Student: The target is the protease inhibitor Inh from Sphingomonas: MMRARVMAIASVTAILAVQAATGQSGADVTAFAGHWQVAGVAVGDGGVQALADNDPSFMGKRLTFSRARLAWDRPQATHDACSNPQFMRVDKPAPAELRAQLRKLGMPRPTTFAIKCRSGNWGPADNPVVFRGAGGVLALPWYDGGMLKLVRR

The starting nanobody is: QGQLVESGGGLVQPGGSLRLSCADAGDKFSLSTLAWYRQAPGKERELVARIRYSGSTYYADFVKGRFTISRDNAKSTLYLQMNSLKPEDTAMYYCARRTGATFYEDSYDYWGQGTRVTVSA

Here is the predicted structure of the unmutated complex.
């Protein structure tokens, strides 16, 4: 003799809404979603260089960005992965050293986006960013002083 | 903090070997990419080898398999084993570490004082 419990389910409607907090100018993650490939590496002009320009350790490597995560297609030693990324435009210009690297990559006037991960790490900085240039190319500051140019595959 | 101290340099005959050491007092040694550079008199400083935090290595073309870079994270020490030394390997050898630039912080280079290697008949 099975007792069915019928509970009045208060309709909770997640559809209502994303009542966006007003004033937040976040970018839709679909602008970054896709399959990416490293097509350039720029290093800064400093004395110590852990990488070379177009260093073969990164050239051609692939990444996949989605609503669920940012990750390399093949495991990396640092095991970086960013869960449920949020992208928020930053209106400050890149610092001079990063601008020099961006110029080497042909991206002199990018738009900067801060990345907030629900969990996980994405690169060496506590507060990671990505740069978006003309034609939808991306640049990613990475470990060892490298700036990675990403193109869609 | 960037205190890097090299040792192990000296005078050696062609074909000989030396092992250079670099002690790093920093508390993030295991997460750092480390490099050996050299500078001969009158020449620009040039990369010899580097080892990434992952253990991946890179060697300049002139090394041609004669040198081996390695690290011991338990001792916070970087090594360069140099074999089959040639007179053109004569230089000051420096270990180095770089904190790359981020959006919020400029890059910073840490250099040791150097250890001299002289290869002469």
């Amino acid at each position: 003799m099975m007792r069915a419990r019928v509970m009045a389910i208060a309709s909770v409607t997640a559809i209502l809404a994303v009542q966006a907090a007003t004033g937040q100018s976040g970018a839709d993650v679909t602008a970054f979603a896709g399959h990416w490939q490293v097509a350039g590496v720029a290093v800064g002009d400093g004395g110590v260089q852990a990488l070379a320009d177009n260093d073969p350790s990164f050239m051609g490597k692939r990444l996949t960005f989605s609503r669920a995560r940012l990750a390399w297609d093949r495991p990396q030693a640092t095991h970086d992965a960013c869960s449920n990324p949020q992208f928020m435009r930053v209106d400050k210009p890149a610092p001079a050293e990063l601008r020099a690297q961006l110029r080497k990559l042909g991206m002199p006037r990018p738009t900067t986006f801060a990345i907030k991960c629900r969990s996980g790490n994405w690169g060496p900085a506590d507060n990671p960013v990505v740069f978006r240039g003309a034609g939808g190319v991306l640049a990613l500051p990475w470990y060892d002083g490298g700036m990675l140019k990403l193109v869609r595959r | 903090q960037g205190q890097l101290v090299e040792s192990g340099g000296g005078l050696v005959q062609p074909g000989g070997s030396l092992r250079l050491s670099c002690a790093d007092a920093g508390d993030k040694f295991s997460l750092s990419t480390l490099a050996w550079y050299r500078q001969a008199p009158g020449k620009e400083r040039e990369l010899v080898a580097r080892i990434r935090y992952s253990g991946s290595t890179y060697y300049a073309d002139f090394v041609k398999g004669r040198f081996t870079i390695s690290r011991d994270n338990a001792k916070s020490t970087l090594y360069l084993q140099m074999n089959s030394l040639k007179p053109e390997d004569t230089a000051m050898y420096y270990c180095a570490r770089r904190t790359g630039a981020t959006f919020y912080e400029d890059s910073y280079d840490y250099w040791g004082q150097g250890t001299r290697v002289t290869v002469s008949a």

Tutor: All structures and outcomes here are predictions, untested by experiment.

Student: What does Y53H do in the binder's CDR2?

Tutor: Y53 rests against the target's A77, T78, Y143 and D144. The predicted effect is positive, and this mutant becomes the baseline. Histidine keeps the T78 and Y143 contacts and hydrogen-bonds to D144 through both backbone and side chain. A smaller polar ring may fit better beside that acidic residue.

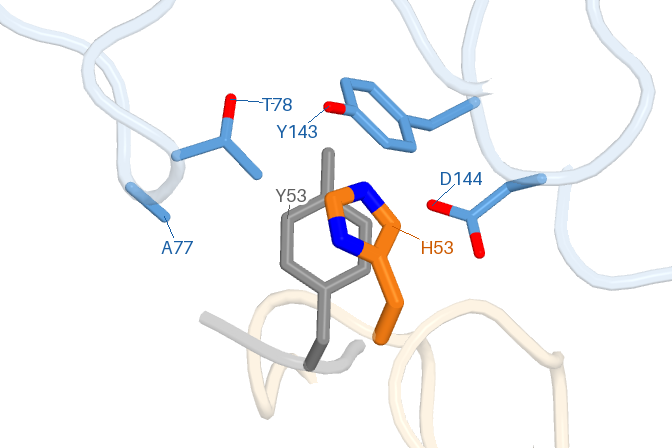
Y53H near target A77, T78, Y143 and D144, with the old side chain gray, the new one orange and target residues blue. These views use one predicted model apiece and draw its polar contacts as dashes; the text counts only contacts that most of the models share.

Student: What about R98V in CDR3?

Tutor: R98 forms a salt bridge with target E97, lies against V48 and hydrogen-bonds to the D45 backbone. The mutant comes out far behind in the prediction, with no reliable placement on the target. Valine probably lacks the reach and charge to link those sites.

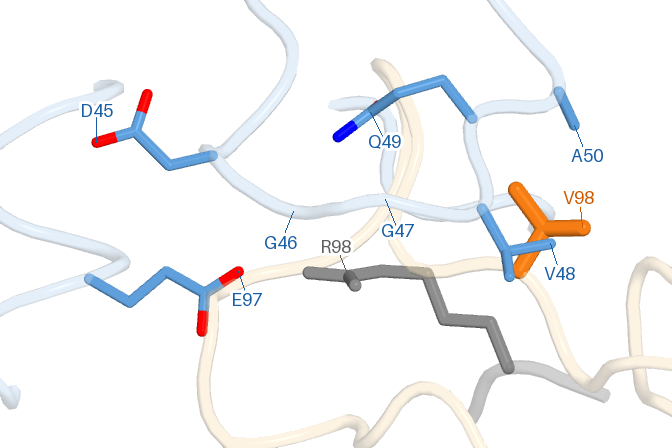
R98V laid onto the baseline's pose, near target D45, V48 and E97.

Student: And R50M together with R98E?

Tutor: R50, in CDR2, touches target A50 and hydrogen-bonds to the Q49 and A50 backbone, while R98 pairs with target E97. The predicted effect is strongly negative, and no dependable pose emerges. Glutamate could repel E97, and methionine cannot donate those hydrogen bonds, but their shares of the loss are unknown.

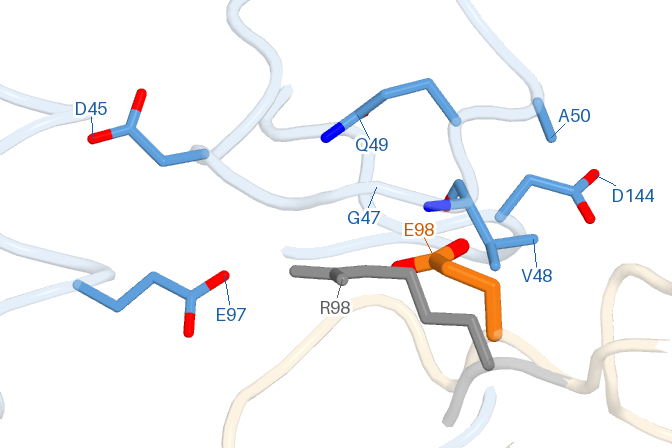
R98E laid onto the baseline's pose, near target D45, V48 and E97.

Student: How does R50Y fare on its own?

Tutor: It replaces the same arginine at the target's Q49 and A50. The modelled interaction gets weaker. Tyrosine only grazes them, and the binder's R52 loses its hydrogen bond to target S57. Binder Y37 gains contacts with target V48 and Q49, but a rigid ring seems a poor substitute for a flexible hydrogen-bond donor.

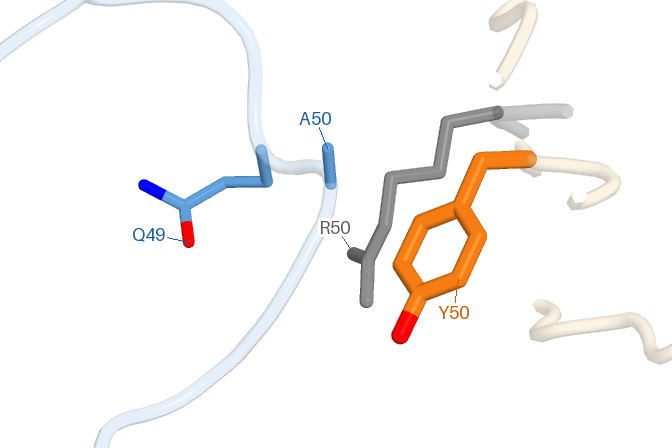
R50Y beside target Q49 and A50.

Student: Suppose R50M is paired with R52H?

Tutor: Alongside R50, the binder's R52 makes a salt bridge with target D55, hydrogen-bonds to S57 and the A50 backbone, and touches L51 and D144. This pair falls far behind in the prediction, leaving the binding arrangement uncertain. Removing two positive charges near acidic residues is a plausible cause, though neither mutation is isolated.

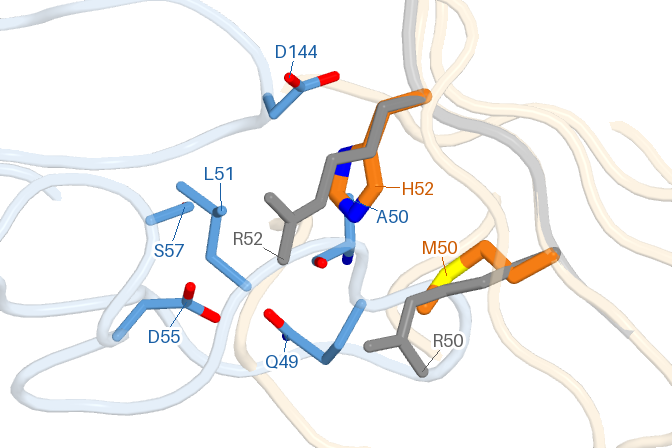
R50M and R52H laid onto the baseline's pose, near target A50, D55, S57 and D144.

Student: What happens with A101P?

Tutor: A101, in CDR3, sits against target E97. The modelled interaction gets much weaker, with no trustworthy pose to inspect. Proline restricts the backbone and removes its amide hydrogen, which may disrupt the loop here.

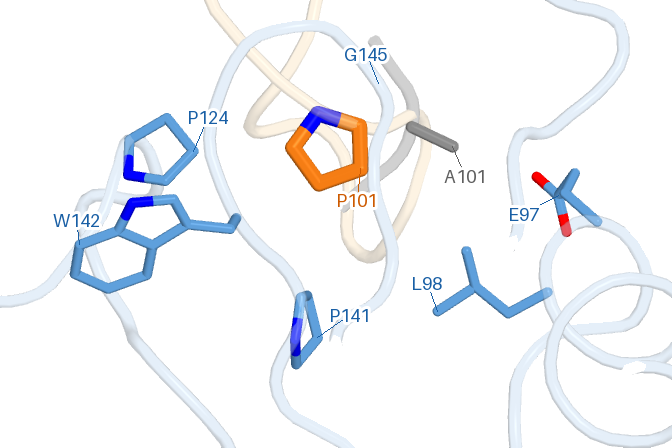
A101P with target E97, L98, P124 and P141.

Student: And S54A, back in CDR2?

Tutor: S54 only brushes target A77. The mutant comes out ahead in the prediction, so the baseline now carries Y53H and S54A. Alanine makes just glancing contact with target A77 and T78, so the contacts do not explain the gain.

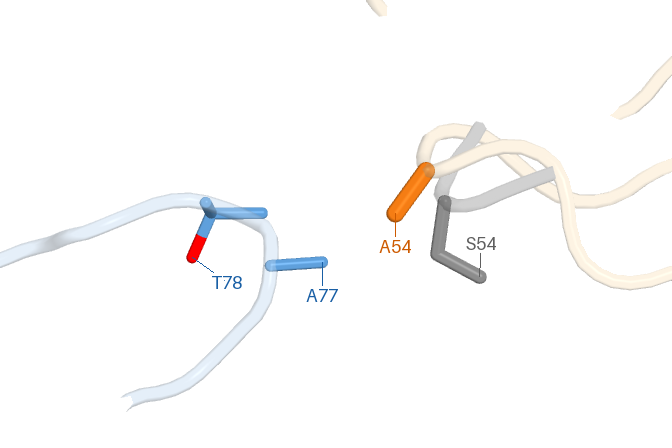
S54A beside target A77 and T78.

Student: What does D109L do?

Tutor: D109, in CDR3, touches target G47 and hydrogen-bonds to the V48 backbone. Here the predicted effect is negative. Leucine leans on V48, but its side chain cannot hydrogen-bond, and binder R52 trades its salt bridge with target D55 for one with D144. Nonpolar contact apparently does not replace the polar link.

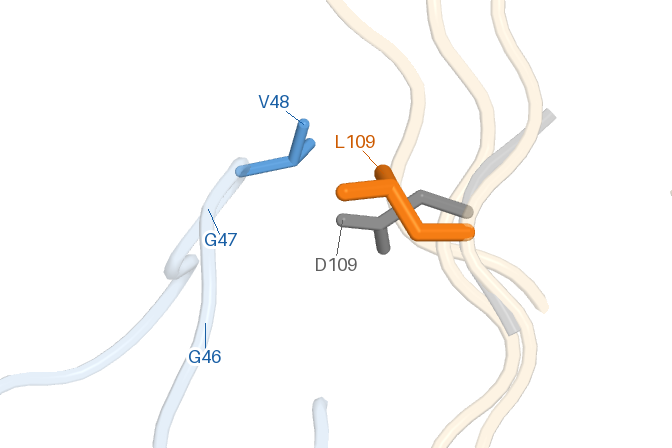
D109L beside target G46, G47 and V48.

Student: How about G100P with Y104E?

Tutor: Both are in CDR3, where G100 has no lasting target contact and Y104 lies against target N127. The modelled interaction gets much stronger, and both mutations join the baseline. P100 meets target P124, and E104 hydrogen-bonds to N127. Binder D106 also gains a hydrogen bond to the target's E97 backbone, despite their like charges. Proline may steady the loop while glutamate supplies a polar partner, but neither can be credited separately.

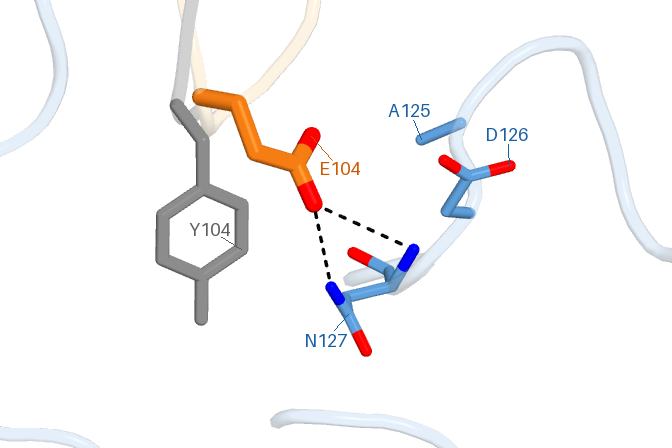
Y104E beside target A125, D126 and N127.

Student: What if H53Y restores the tyrosine in this baseline?

Tutor: H53 now touches target Y143 and uses its own backbone to hydrogen-bond to D144. The reversal comes out behind in the prediction. Tyrosine keeps both contacts and adds target T78, while binder E104 loses its bond to target N127. Histidine is thus preferred in both backgrounds, perhaps for its size, since bonding to D144 does not distinguish them here.

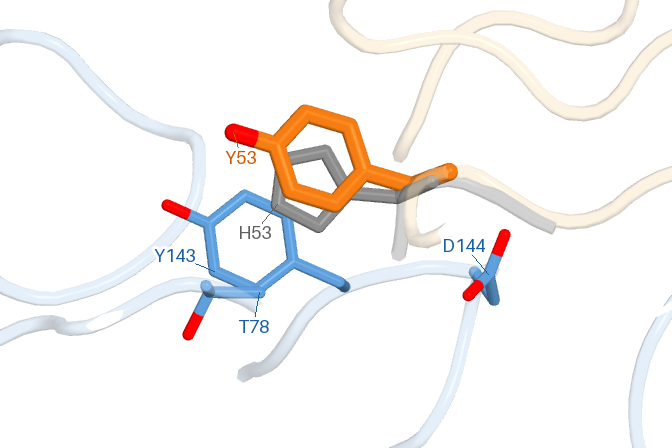
H53Y near target T78, Y143 and D144.

Student: What about R98N?

Tutor: In this baseline, R98 reaches the target's G46 backbone as well as V48 and E97. The predicted effect is large and negative. Asparagine retains only the V48 contact. As with valine, the likely problem is a short, uncharged side chain, so polarity alone seems insufficient.

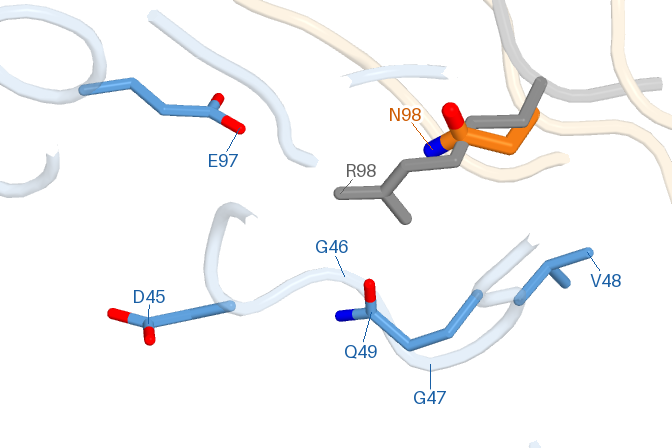
R98N near target G46, V48 and E97.

Student: And F103I combined with E104Y?

Tutor: F103 nestles among the target's V90, K92, P93, A94, L98, T112, V129 and F131, while E104 bonds to target N127. The modelled interaction becomes far weaker. Isoleucine reaches only V129, and tyrosine touches N127 without the hydrogen bond. Underfilling that largely hydrophobic pocket probably matters, although the two effects cannot be separated.

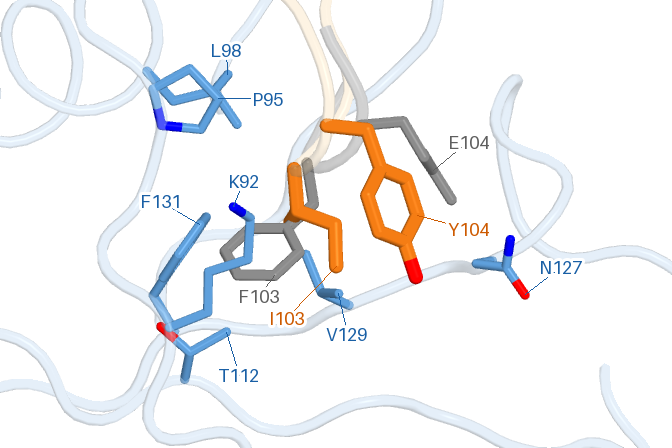
F103I and E104Y with target K92, L98, T112, N127, V129 and F131.

Student: How does S107V turn out?

Tutor: S107, in CDR3, hydrogen-bonds to target E97 through both backbone and side chain. The prediction puts this mutant far behind. Valine still touches E97 but makes neither bond, suggesting that a small hydroxyl suits this acidic partner better than a branched hydrocarbon.

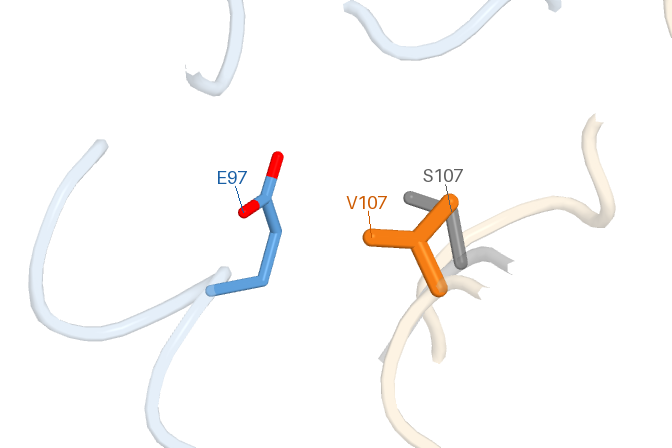
S107V beside target E97.

Student: What does L31R do in CDR1?

Tutor: L31 rests on target P124. The predicted effect is negative, even though arginine hydrogen-bonds to the P124 backbone and forms a salt bridge with target D126. Binder F103 also loses contact with target L98. The new polar links may not repay the lost nonpolar packing.

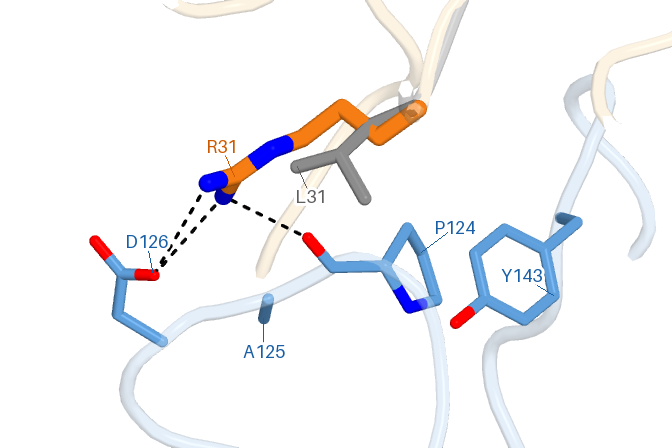
L31R near target P124, A125, D126 and Y143.

Student: And R50E with R52Y?

Tutor: R50 touches target A50, while R52 holds its network around target D55, S57 and D144. The mutant lands far behind in the prediction and cannot be placed with confidence. As with the earlier pair at these positions, losing positive charge is a likely cause, and glutamate may add repulsion.

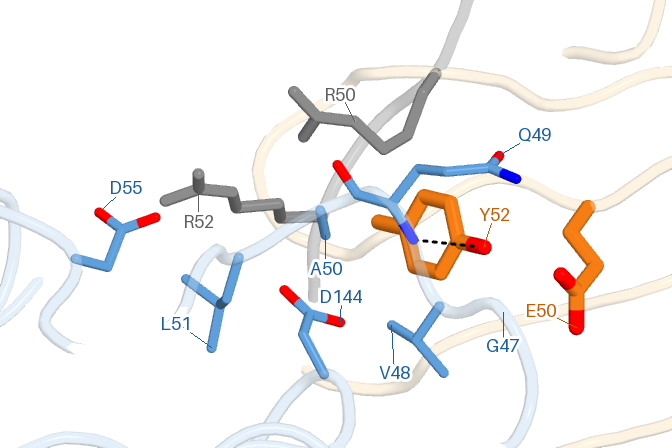
R50E and R52Y with target A50, L51, D55 and D144.

Student: Which design is best overall?

Tutor: The one carrying Y53H, S54A, G100P and Y104E, which comes out far ahead of the start and has a confidently predicted interface: QGQLVESGGGLVQPGGSLRLSCADAGDKFSLSTLAWYRQAPGKERELVARIRHAGSTYYADFVKGRFTISRDNAKSTLYLQMNSLKPEDTAMYYCARRTPATFEEDSYDYWGQGTRVTVSA

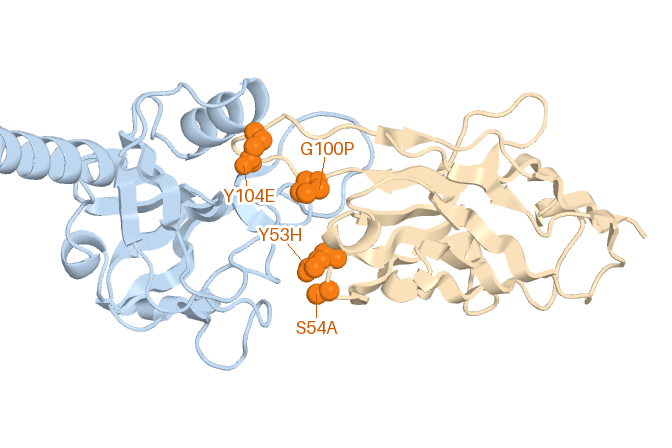
The final complex, with the target pale blue, the binder pale orange and side chains that differ from the start as orange spheres.

Student: So what does this target want from a binder?

Tutor: In CDR3, the predictions favor a long, positive R98 and a small, polar S107, both engaging target E97, with D109 bonding to the target's V48 backbone. They also favor aromatic F103 in the hydrophobic pocket, and P100 with E104 beside target P124 and N127, though that evidence comes from paired mutations.

Elsewhere on the binder, they favor arginines at 50 and 52 facing the target's loop from Q49 to S57, histidine at 53, alanine at 54, and nonpolar L31 against target P124.

They argue against removing those arginines, replacing the hydrogen-bonding side chains at 107 and 109 with hydrophobic ones, or putting proline at 101. Position 31 adds a caution: a new salt bridge does not guarantee stronger predicted binding.